Client: The target is ribosome-binding factor A from Nitratiruptoraceae.

Target sequence: MKPSEIKRKRQASLLRELISEAVGQLDDERLHGITVTEVDVKKGGYDADVYIDKSFYSPEEQKEILKALKKAAPLLQSYCLEMSGWFKCPKFHFKFDELLDQQKKIEDLFAKIKEEK

Starting binder sequence: SAYNERMFRLALSYYKRVEEIVDDPEILRDFREEFERNLRELEEARERGDITDEEEERLLNKLLEVVENALEKYLEKLRSQ

Backbone model:
């Protein structure tokens, strides 16, 4: 693994913790219960994908949560920059973790098969 | 990407678990053939070296879809017996 990849993975790990803390402090109560499942810092360190668990939200709630997170993203970035002490902090792009949702669906299928056998 | 790495590891783990739970020879054979065909496509794309994260994600999703489809087919068969 290249040194730059190790650095980005360490950044992602800290950002996952800092973003989770920060969303709980926002005025928007809808965001207090979100779960960050993965942070992926892109090559260059200027952008990061931030994945959110979707399992407790209706499609309409998901749209509103993403809209609220997008609006809050600059504030969250500023918080993470301050708390990390880093020279720069990536811009956050929030999205729902579709893989986690698919994983839960596949696990349900395994469980149903076990029940039928 | 870390997301794609997680997806790939899950797909490989699910391949093994499908082999463990599915005891229908025809469904298992079709699953292996389809999964391995899609895995070869992913490996060939990675070897070309110009695959984007989005292209890699699509190919990885095909692997998970193969898993899901095999399990759905097997569950449907069990319920019809």

Consultant: Every structure and binding effect discussed here is computed rather than measured.

Client: What happens with the first mutant, S1I+E5D+R6Q?

Consultant: Binder Ser1 grazes target Asp40, and binder Glu5 forms a salt bridge with target Lys9. Binder Arg6 pairs with the target's Glu38 and Asp97 and rests against its Leu99. The mutant is predicted to bind about as well, so the starting design remains the parent sequence. Those salt bridges vanish, but binder Ile1, Tyr3 and Asp53 make polar contacts with target Asp40, Asp97 and Lys42, respectively, which may compensate.

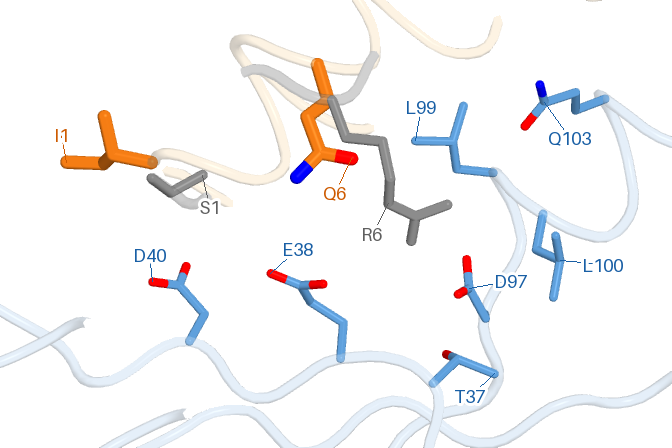
R6Q and S1I near target Glu38, Asp40, Asp97 and Leu99, with old side chains gray, new ones orange and target residues blue. In every panel, a dashed line is a polar contact in that particular model; the text counts only contacts that most of the models share.

Client: What about R6K alone?

Consultant: This keeps a positive charge facing target Glu38 and Asp97. The modelled interaction is essentially unchanged. Lysine retains the contacts with target Glu38 and Leu99, while binder Tyr3 picks up target Asp97, perhaps offsetting the lost bridge.

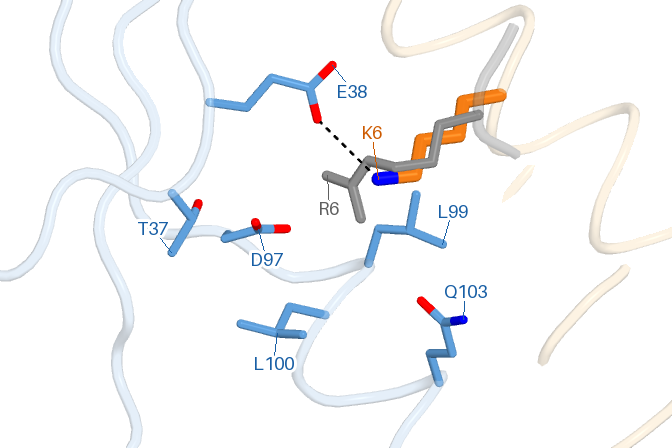
R6K beside target Glu38, Asp97 and Leu99.

Client: And R17Y, further along the first helix?

Consultant: Binder Arg17 forms a salt bridge with target Glu107 and lies against target Phe110. The mutant matches the parent sequence in silico. Tyrosine keeps only the phenylalanine contact, suggesting that this charge pair is dispensable.

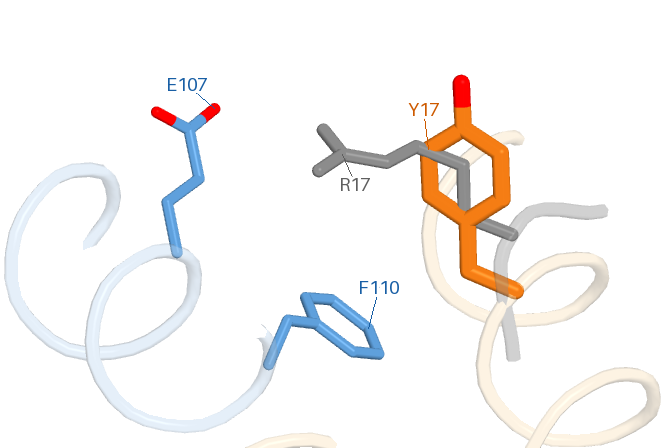
R17Y beside target Glu107 and Phe110.

Client: How does E5R+Y74K+L75Q fare?

Consultant: Binder Glu5 pairs with target Lys9. In the binder's third helix, Tyr74 contacts target Ile113 and hydrogen-bonds to target Lys117, while Leu75 meets target Lys112 and Ile113. Predicted binding stays about level. The Glu5 bridge and Tyr74 hydrogen bond go, but the new lysine still reaches target Ile113 and the glutamine target Lys112. Their methylene groups may supply enough packing at this end of the interface.

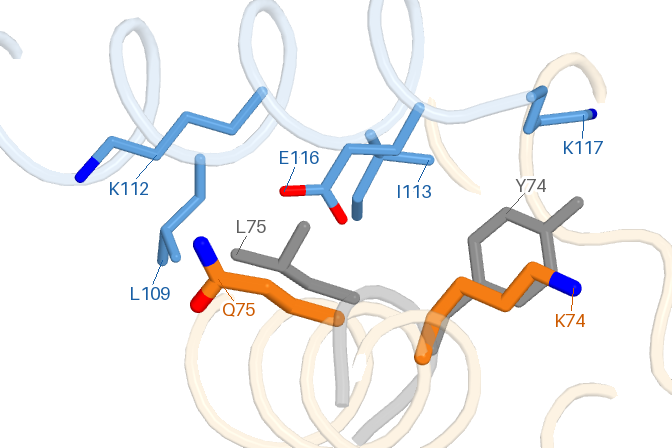
L75Q and Y74K near target Lys112, Ile113 and Lys117.

Client: What does A2F do?

Consultant: Binder Ala2, at the start of the first helix, offers just a backbone hydrogen bond to target Asp40. The mutant is predicted to bind more tightly and becomes the parent sequence. Phenylalanine keeps that bond and settles against target Glu5, Arg8 and Lys9, whose long side chains offer hydrocarbon surface despite their charged tips. Reaching this patch probably explains the gain. Nearby, binder Ser1 and Tyr3 gain hydrogen bonds to target Asp40 and Asp97, respectively, while binder Arg6 loses its bridge to the latter.

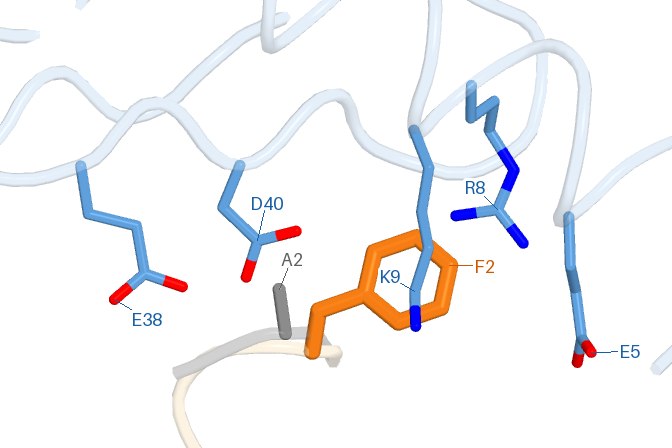
A2F among target Glu5, Arg8, Lys9 and Asp40.

Client: What about E65Q?

Consultant: Binder Glu65, in the third helix, only brushes target Gln102. The modelled interaction holds steady. Glutamine makes the same marginal contact, so the charge seems unimportant.

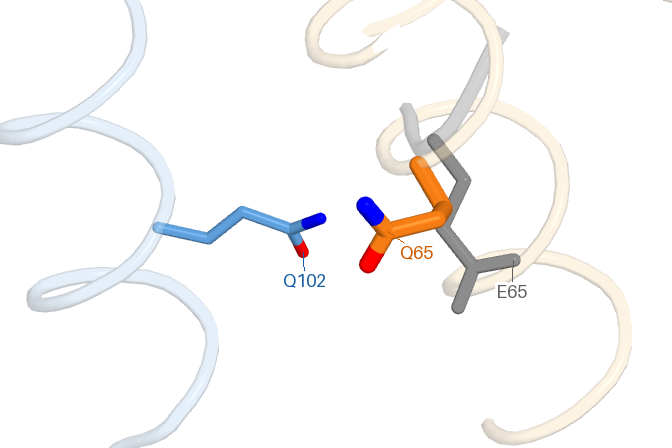
E65Q near target Gln102.

Client: And the same exchange at E57Q?

Consultant: Binder Glu57, earlier in that helix, has no persistent target contact. This mutant is predicted to bind much like the parent sequence. Glutamine adds a hydrogen bond to target Tyr51, and binder Glu54 approaches both Lys42 and Asp49 of the target. Attraction and repulsion may cancel there, and a new hydrogen bond often just replaces one to water.

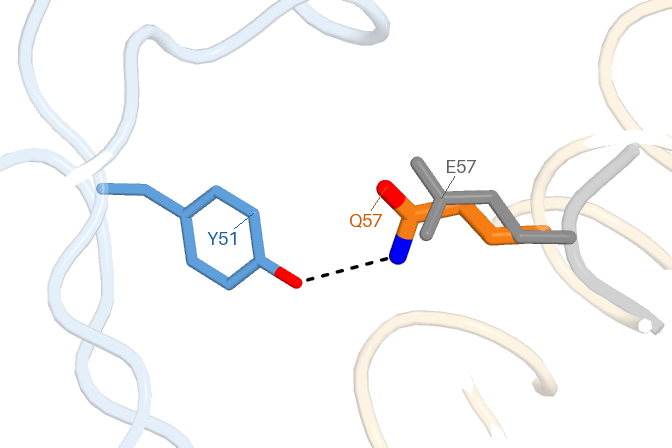
E57Q near target Tyr51.

Client: What comes of Y3S+R6L+L64Y?

Consultant: Binder Tyr3 nestles against target Tyr51, Asp97 and Leu99. It hydrogen-bonds to that aspartate and to the leucine's backbone, and its own backbone bonds to target Asp40. Binder Arg6 contacts target Glu38 and Leu99, and binder Leu64 meets target Gln102 and Ile106. The mutant is predicted to bind far more weakly. Neither the serine nor the new leucine holds a target contact, although binder Tyr64 adds one with target Leu99. The lost first-helix contacts are a likely cause, but the three mutations cannot be separated.

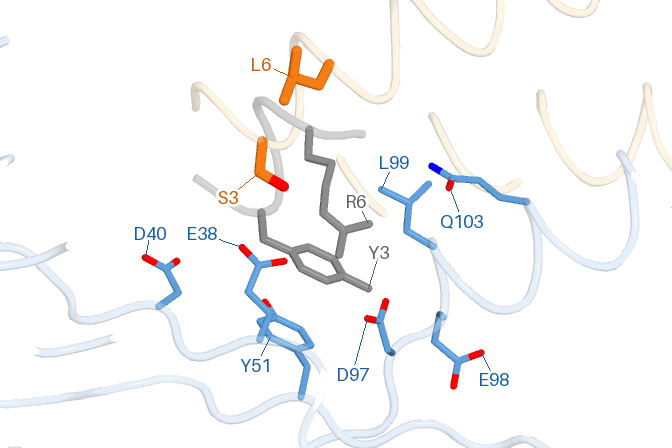
Y3S and R6L near target Glu38, Tyr51, Asp97 and Leu99.

Client: How about E68Q?

Consultant: In the parent sequence, binder Glu68 hydrogen-bonds from the third helix to target Gln102. The two designs perform alike in silico. Glutamine preserves the bond, which apparently needs no charge.

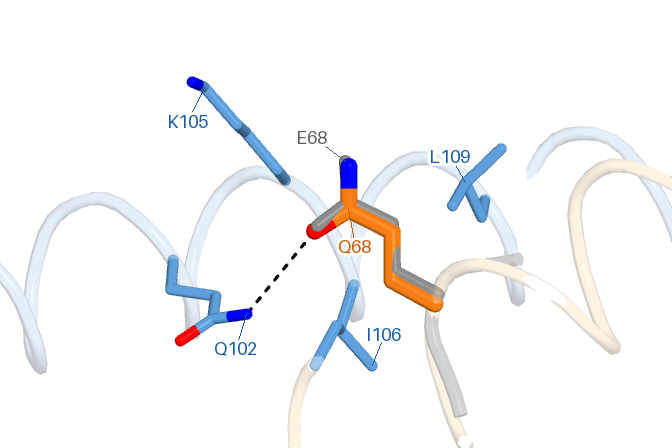
E68Q near target Gln102 and Lys105.

Client: And R40K?

Consultant: Binder Arg40 sits in the second helix without a lasting target contact. Predicted binding is about the same. Lysine has no such contact either and keeps the charge, so the target probably senses little difference.

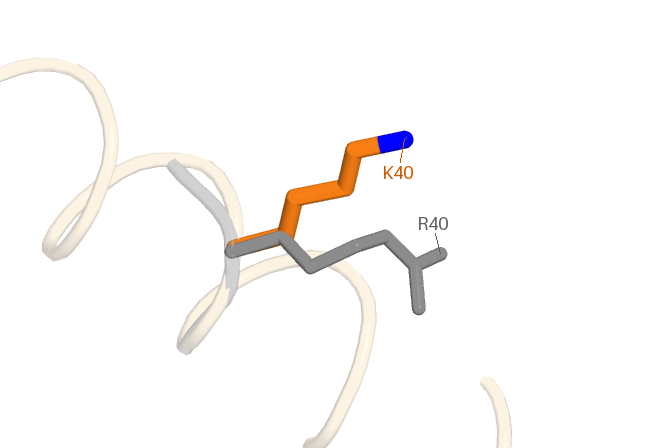
R40K, with no target residue close enough to be drawn.

Client: What happens with Y3F+L64S+L75W?

Consultant: Binder Tyr3 has its network around target Tyr51, Asp97 and Leu99. Binder Leu64 lies against target Gln102 and Ile106, and binder Leu75 against target Lys112 and Ile113. The modelled interaction gets much weaker. Phenylalanine, lacking the hydroxyl, keeps only target Leu99, and serine scarcely reaches the old leucine's partners, though tryptophan adds target Glu116. Lost hydrogen bonds and lost packing could both contribute.

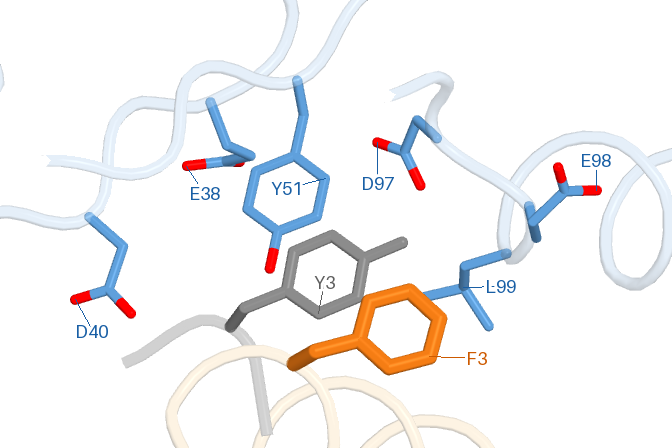
Y3F near target Tyr51, Asp97 and Leu99.

Client: How does F2N+L10Q+E72F compare?

Consultant: Binder Phe2 covers target Glu5, Arg8 and Lys9, binder Leu10 touches target Gln103, and binder Glu72 leans on target Leu109. The mutant is level with the parent sequence in silico. Asparagine hydrogen-bonds to target Lys9 and the backbone of target Val39, so polar contacts may substitute for the ring's packing. The glutamine bonds to target Gln103 and touches target Leu99, while the new phenylalanine only skims target Leu109.

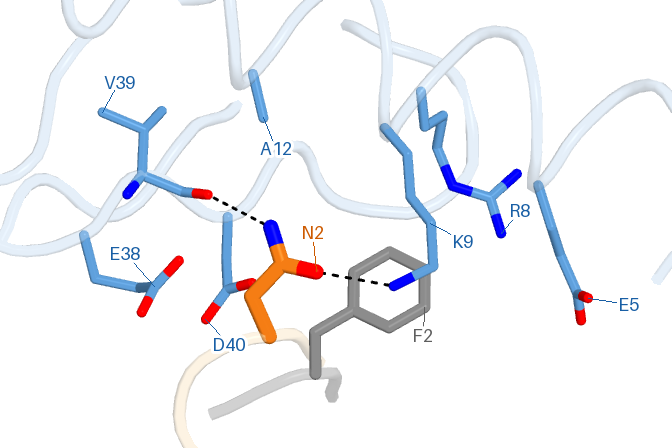
F2N among target Arg8, Lys9, Val39 and Asp40.

Client: What about Y3N+I21R+E72M?

Consultant: Binder Tyr3 bonds to target Asp40, Asp97 and Leu99, binder Ile21 sits against target Phe110 and Ile113, and binder Glu72 meets target Leu109. This mutant underperforms by a wide margin in silico. Asparagine makes only faint contact with target Tyr51 and Leu99, arginine loses target Ile113, and methionine keeps target Leu109. Asparagine may be too short to stand in for tyrosine, though a charge beside a hydrophobic patch could also cost something.

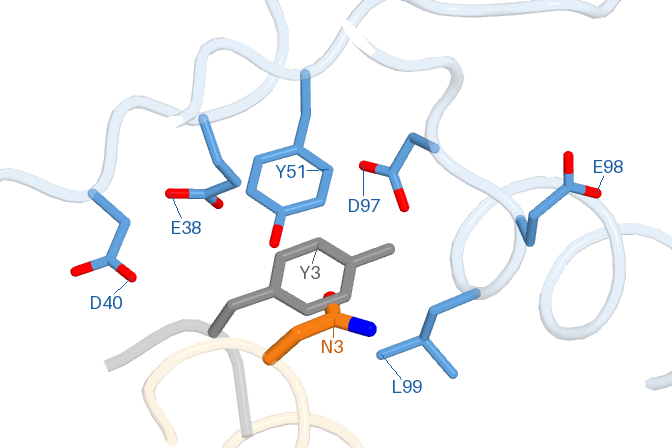
Y3N near target Tyr51, Asp97 and Leu99.

Client: What does the charge reversal R79E do?

Consultant: Binder Arg79, near the end of the third helix, forms a salt bridge with target Glu116. The modelled interaction hardly changes. Glutamate stays against that residue despite the like charge, possibly because water screens the repulsion near the chain ends.

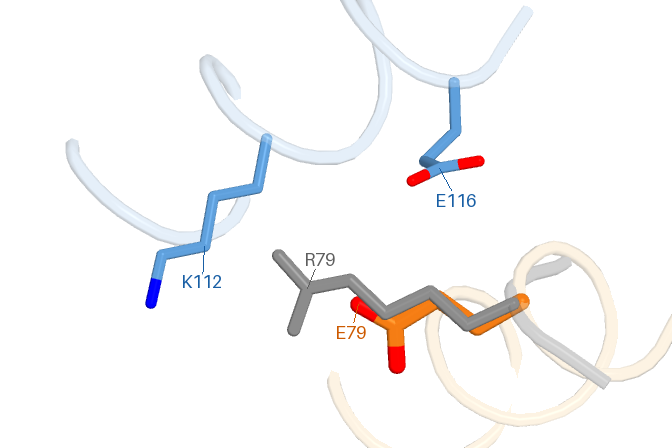
R79E near target Lys112 and Glu116.

Client: And R6K+V67R+L71M?

Consultant: Binder Arg6 contacts target Glu38 and Leu99. Binder Val67 faces target Ile106, and binder Leu71 fits against target Leu109, Phe110 and Ile113. The mutant is predicted to bind much worse. All three replacements keep those partners, so their contacts do not explain the drop, although binder Tyr14, Leu64 and Glu68 lose some of theirs. Since R6K alone is neutral in the starting design, suspicion falls on the other two, plausibly on arginine's charge entering a hydrophobic region.

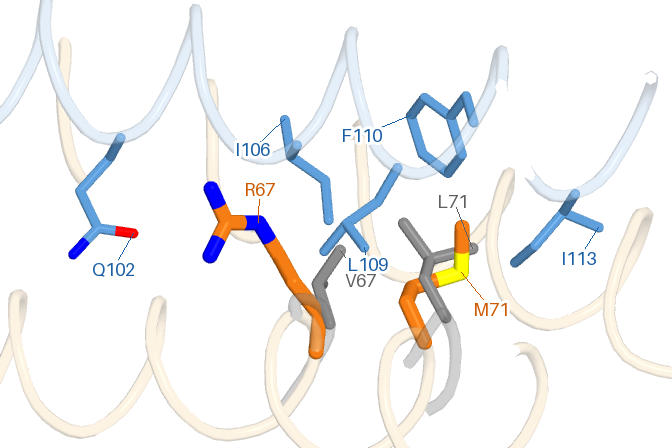
L71M and V67R facing target Ile106, Leu109, Phe110 and Ile113.

Client: What does Y3M do by itself?

Consultant: Binder Tyr3 combines hydrogen bonds with packing against target Tyr51, Asp97 and Leu99. The modelled interaction becomes far weaker. Methionine still touches target Tyr51 and Leu99 but makes none of the hydrogen bonds, and binder Phe2 shifts away from target Glu5 and Lys9. This single mutation isolates the position, and suggests that tyrosine also holds the binder's N-terminus in place.

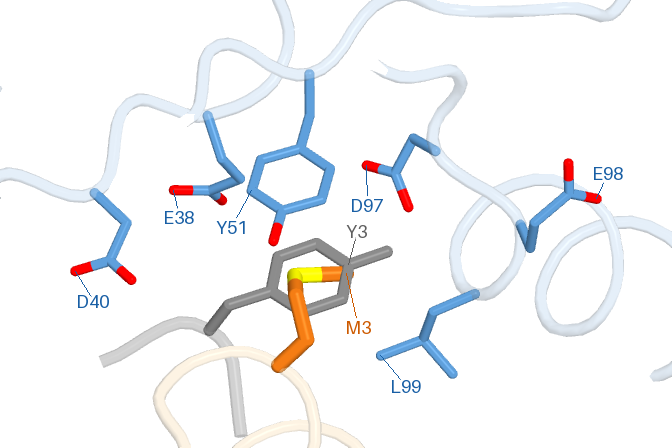
Y3M near target Asp40, Tyr51, Asp97 and Leu99.

Client: How does V18L+E47A+N61S fare?

Consultant: There is one mutation in each binder helix. Val18 grazes target Phe110, Glu47 has no stable target partner, and Asn61 brushes target Gln102. The mutant outperforms the parent sequence in silico and takes its place. Binder Ser61 gains a backbone hydrogen bond to target Gln102 as binder Glu68 loses its own bond there, while the leucine stays marginal and the alanine makes no steady contact. These contacts do not explain the gain. Leucine and alanine favor helices and might steady the fold, but no single mutation can take the credit.

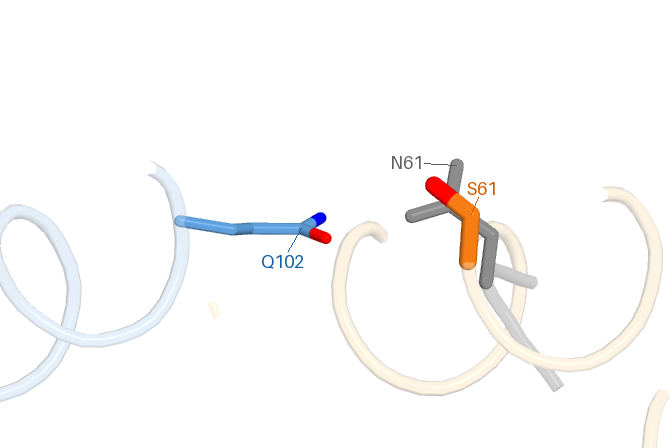
N61S near target Gln102.

Client: What about I21F+D23N+R79Q?

Consultant: Binder Ile21 contacts target Phe110 and Ile113, binder Asp23 in the following loop skims target Lys117, and binder Arg79 pairs with target Glu116. Predicted binding is comparable to that of the parent sequence. Phenylalanine extends to target Lys114, asparagine holds no contact, and glutamine touches target Glu116 without a salt bridge. Small gains and losses may balance.

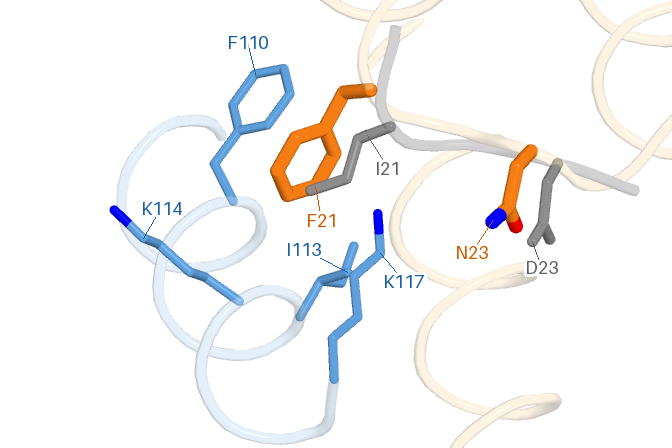
I21F and D23N near target Phe110, Ile113, Lys114 and Lys117.

Client: And Y3M+L64F+L71M?

Consultant: Binder Tyr3 occupies its site by target Tyr51, Asp97 and Leu99. Binder Leu64 meets target Gln102 and Ile106, and binder Leu71 meets target Leu109, Phe110 and Ile113. The mutant is predicted to bind far worse. Both leucine replacements retain those partners, but binder Met3 again lacks the hydrogen bonds. Given the result for Y3M alone, that mutation could account for the drop.

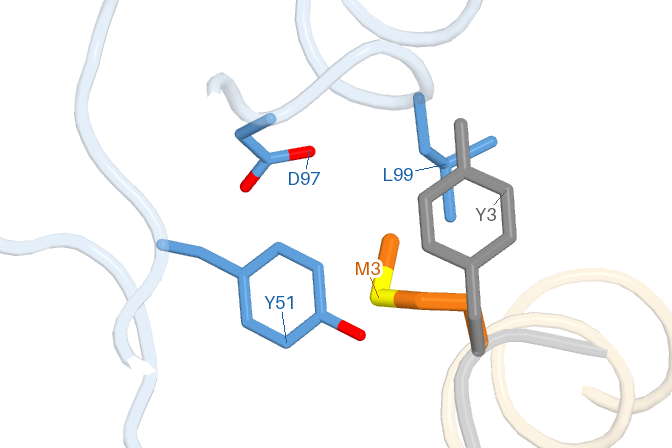
Y3M near target Tyr51, Asp97 and Leu99, with the old binder laid onto the new pose.

Client: Which design comes out best overall?

Consultant: It carries A2F+V18L+E47A+N61S and is predicted to bind better than the starting design, with a confidently modelled interface.

Final sequence: SFYNERMFRLALSYYKRLEEIVDDPEILRDFREEFERNLRELEEARARGDITDEEEERLLSKLLEVVENALEKYLEKLRSQ

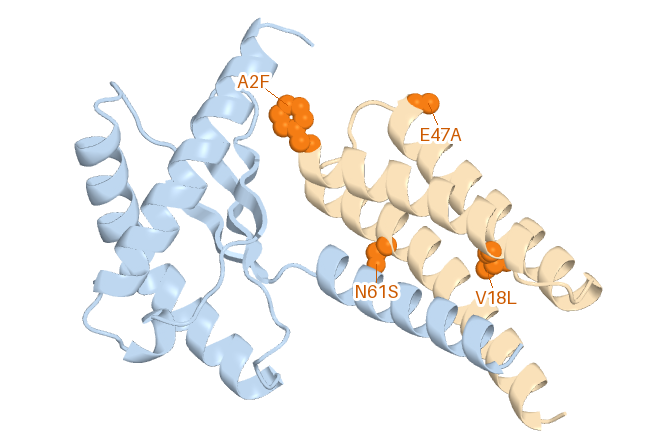
The whole final complex, with the target pale blue, the binder pale orange and side chains that differ from the start as orange spheres.

Client: So what does this target want from a binder?

Consultant: Above all, the predictions favor tyrosine at binder position 3, offering both a ring and hydrogen bonds around target Tyr51, Asp97 and Leu99. Every mutant replacing it underperforms heavily in silico, although only methionine appears alone. At binder position 2, they favor phenylalanine over alanine for reaching target Glu5, Arg8 and Lys9, with asparagine tolerated in one combination.

The models also place binder Tyr14, Ile21, Leu64, Val67 and Leu71 along the target's hydrophobic helical stripe of Ile106, Leu109, Phe110 and Ile113. Largely nonpolar side chains look safest there. Arginine at binder position 21 or 67, serine or an aromatic ring at 64, and methionine at 71 deserve caution, since they occur only in mutants with much weaker predicted binding, though always alongside other suspects. V18L+E47A+N61S is favored as a set.

The salt bridges from binder positions 5, 6, 17 and 79 appear replaceable. The predictions leave room to vary those, provided a design avoids losing Tyr3 or putting charge against the hydrophobic stripe.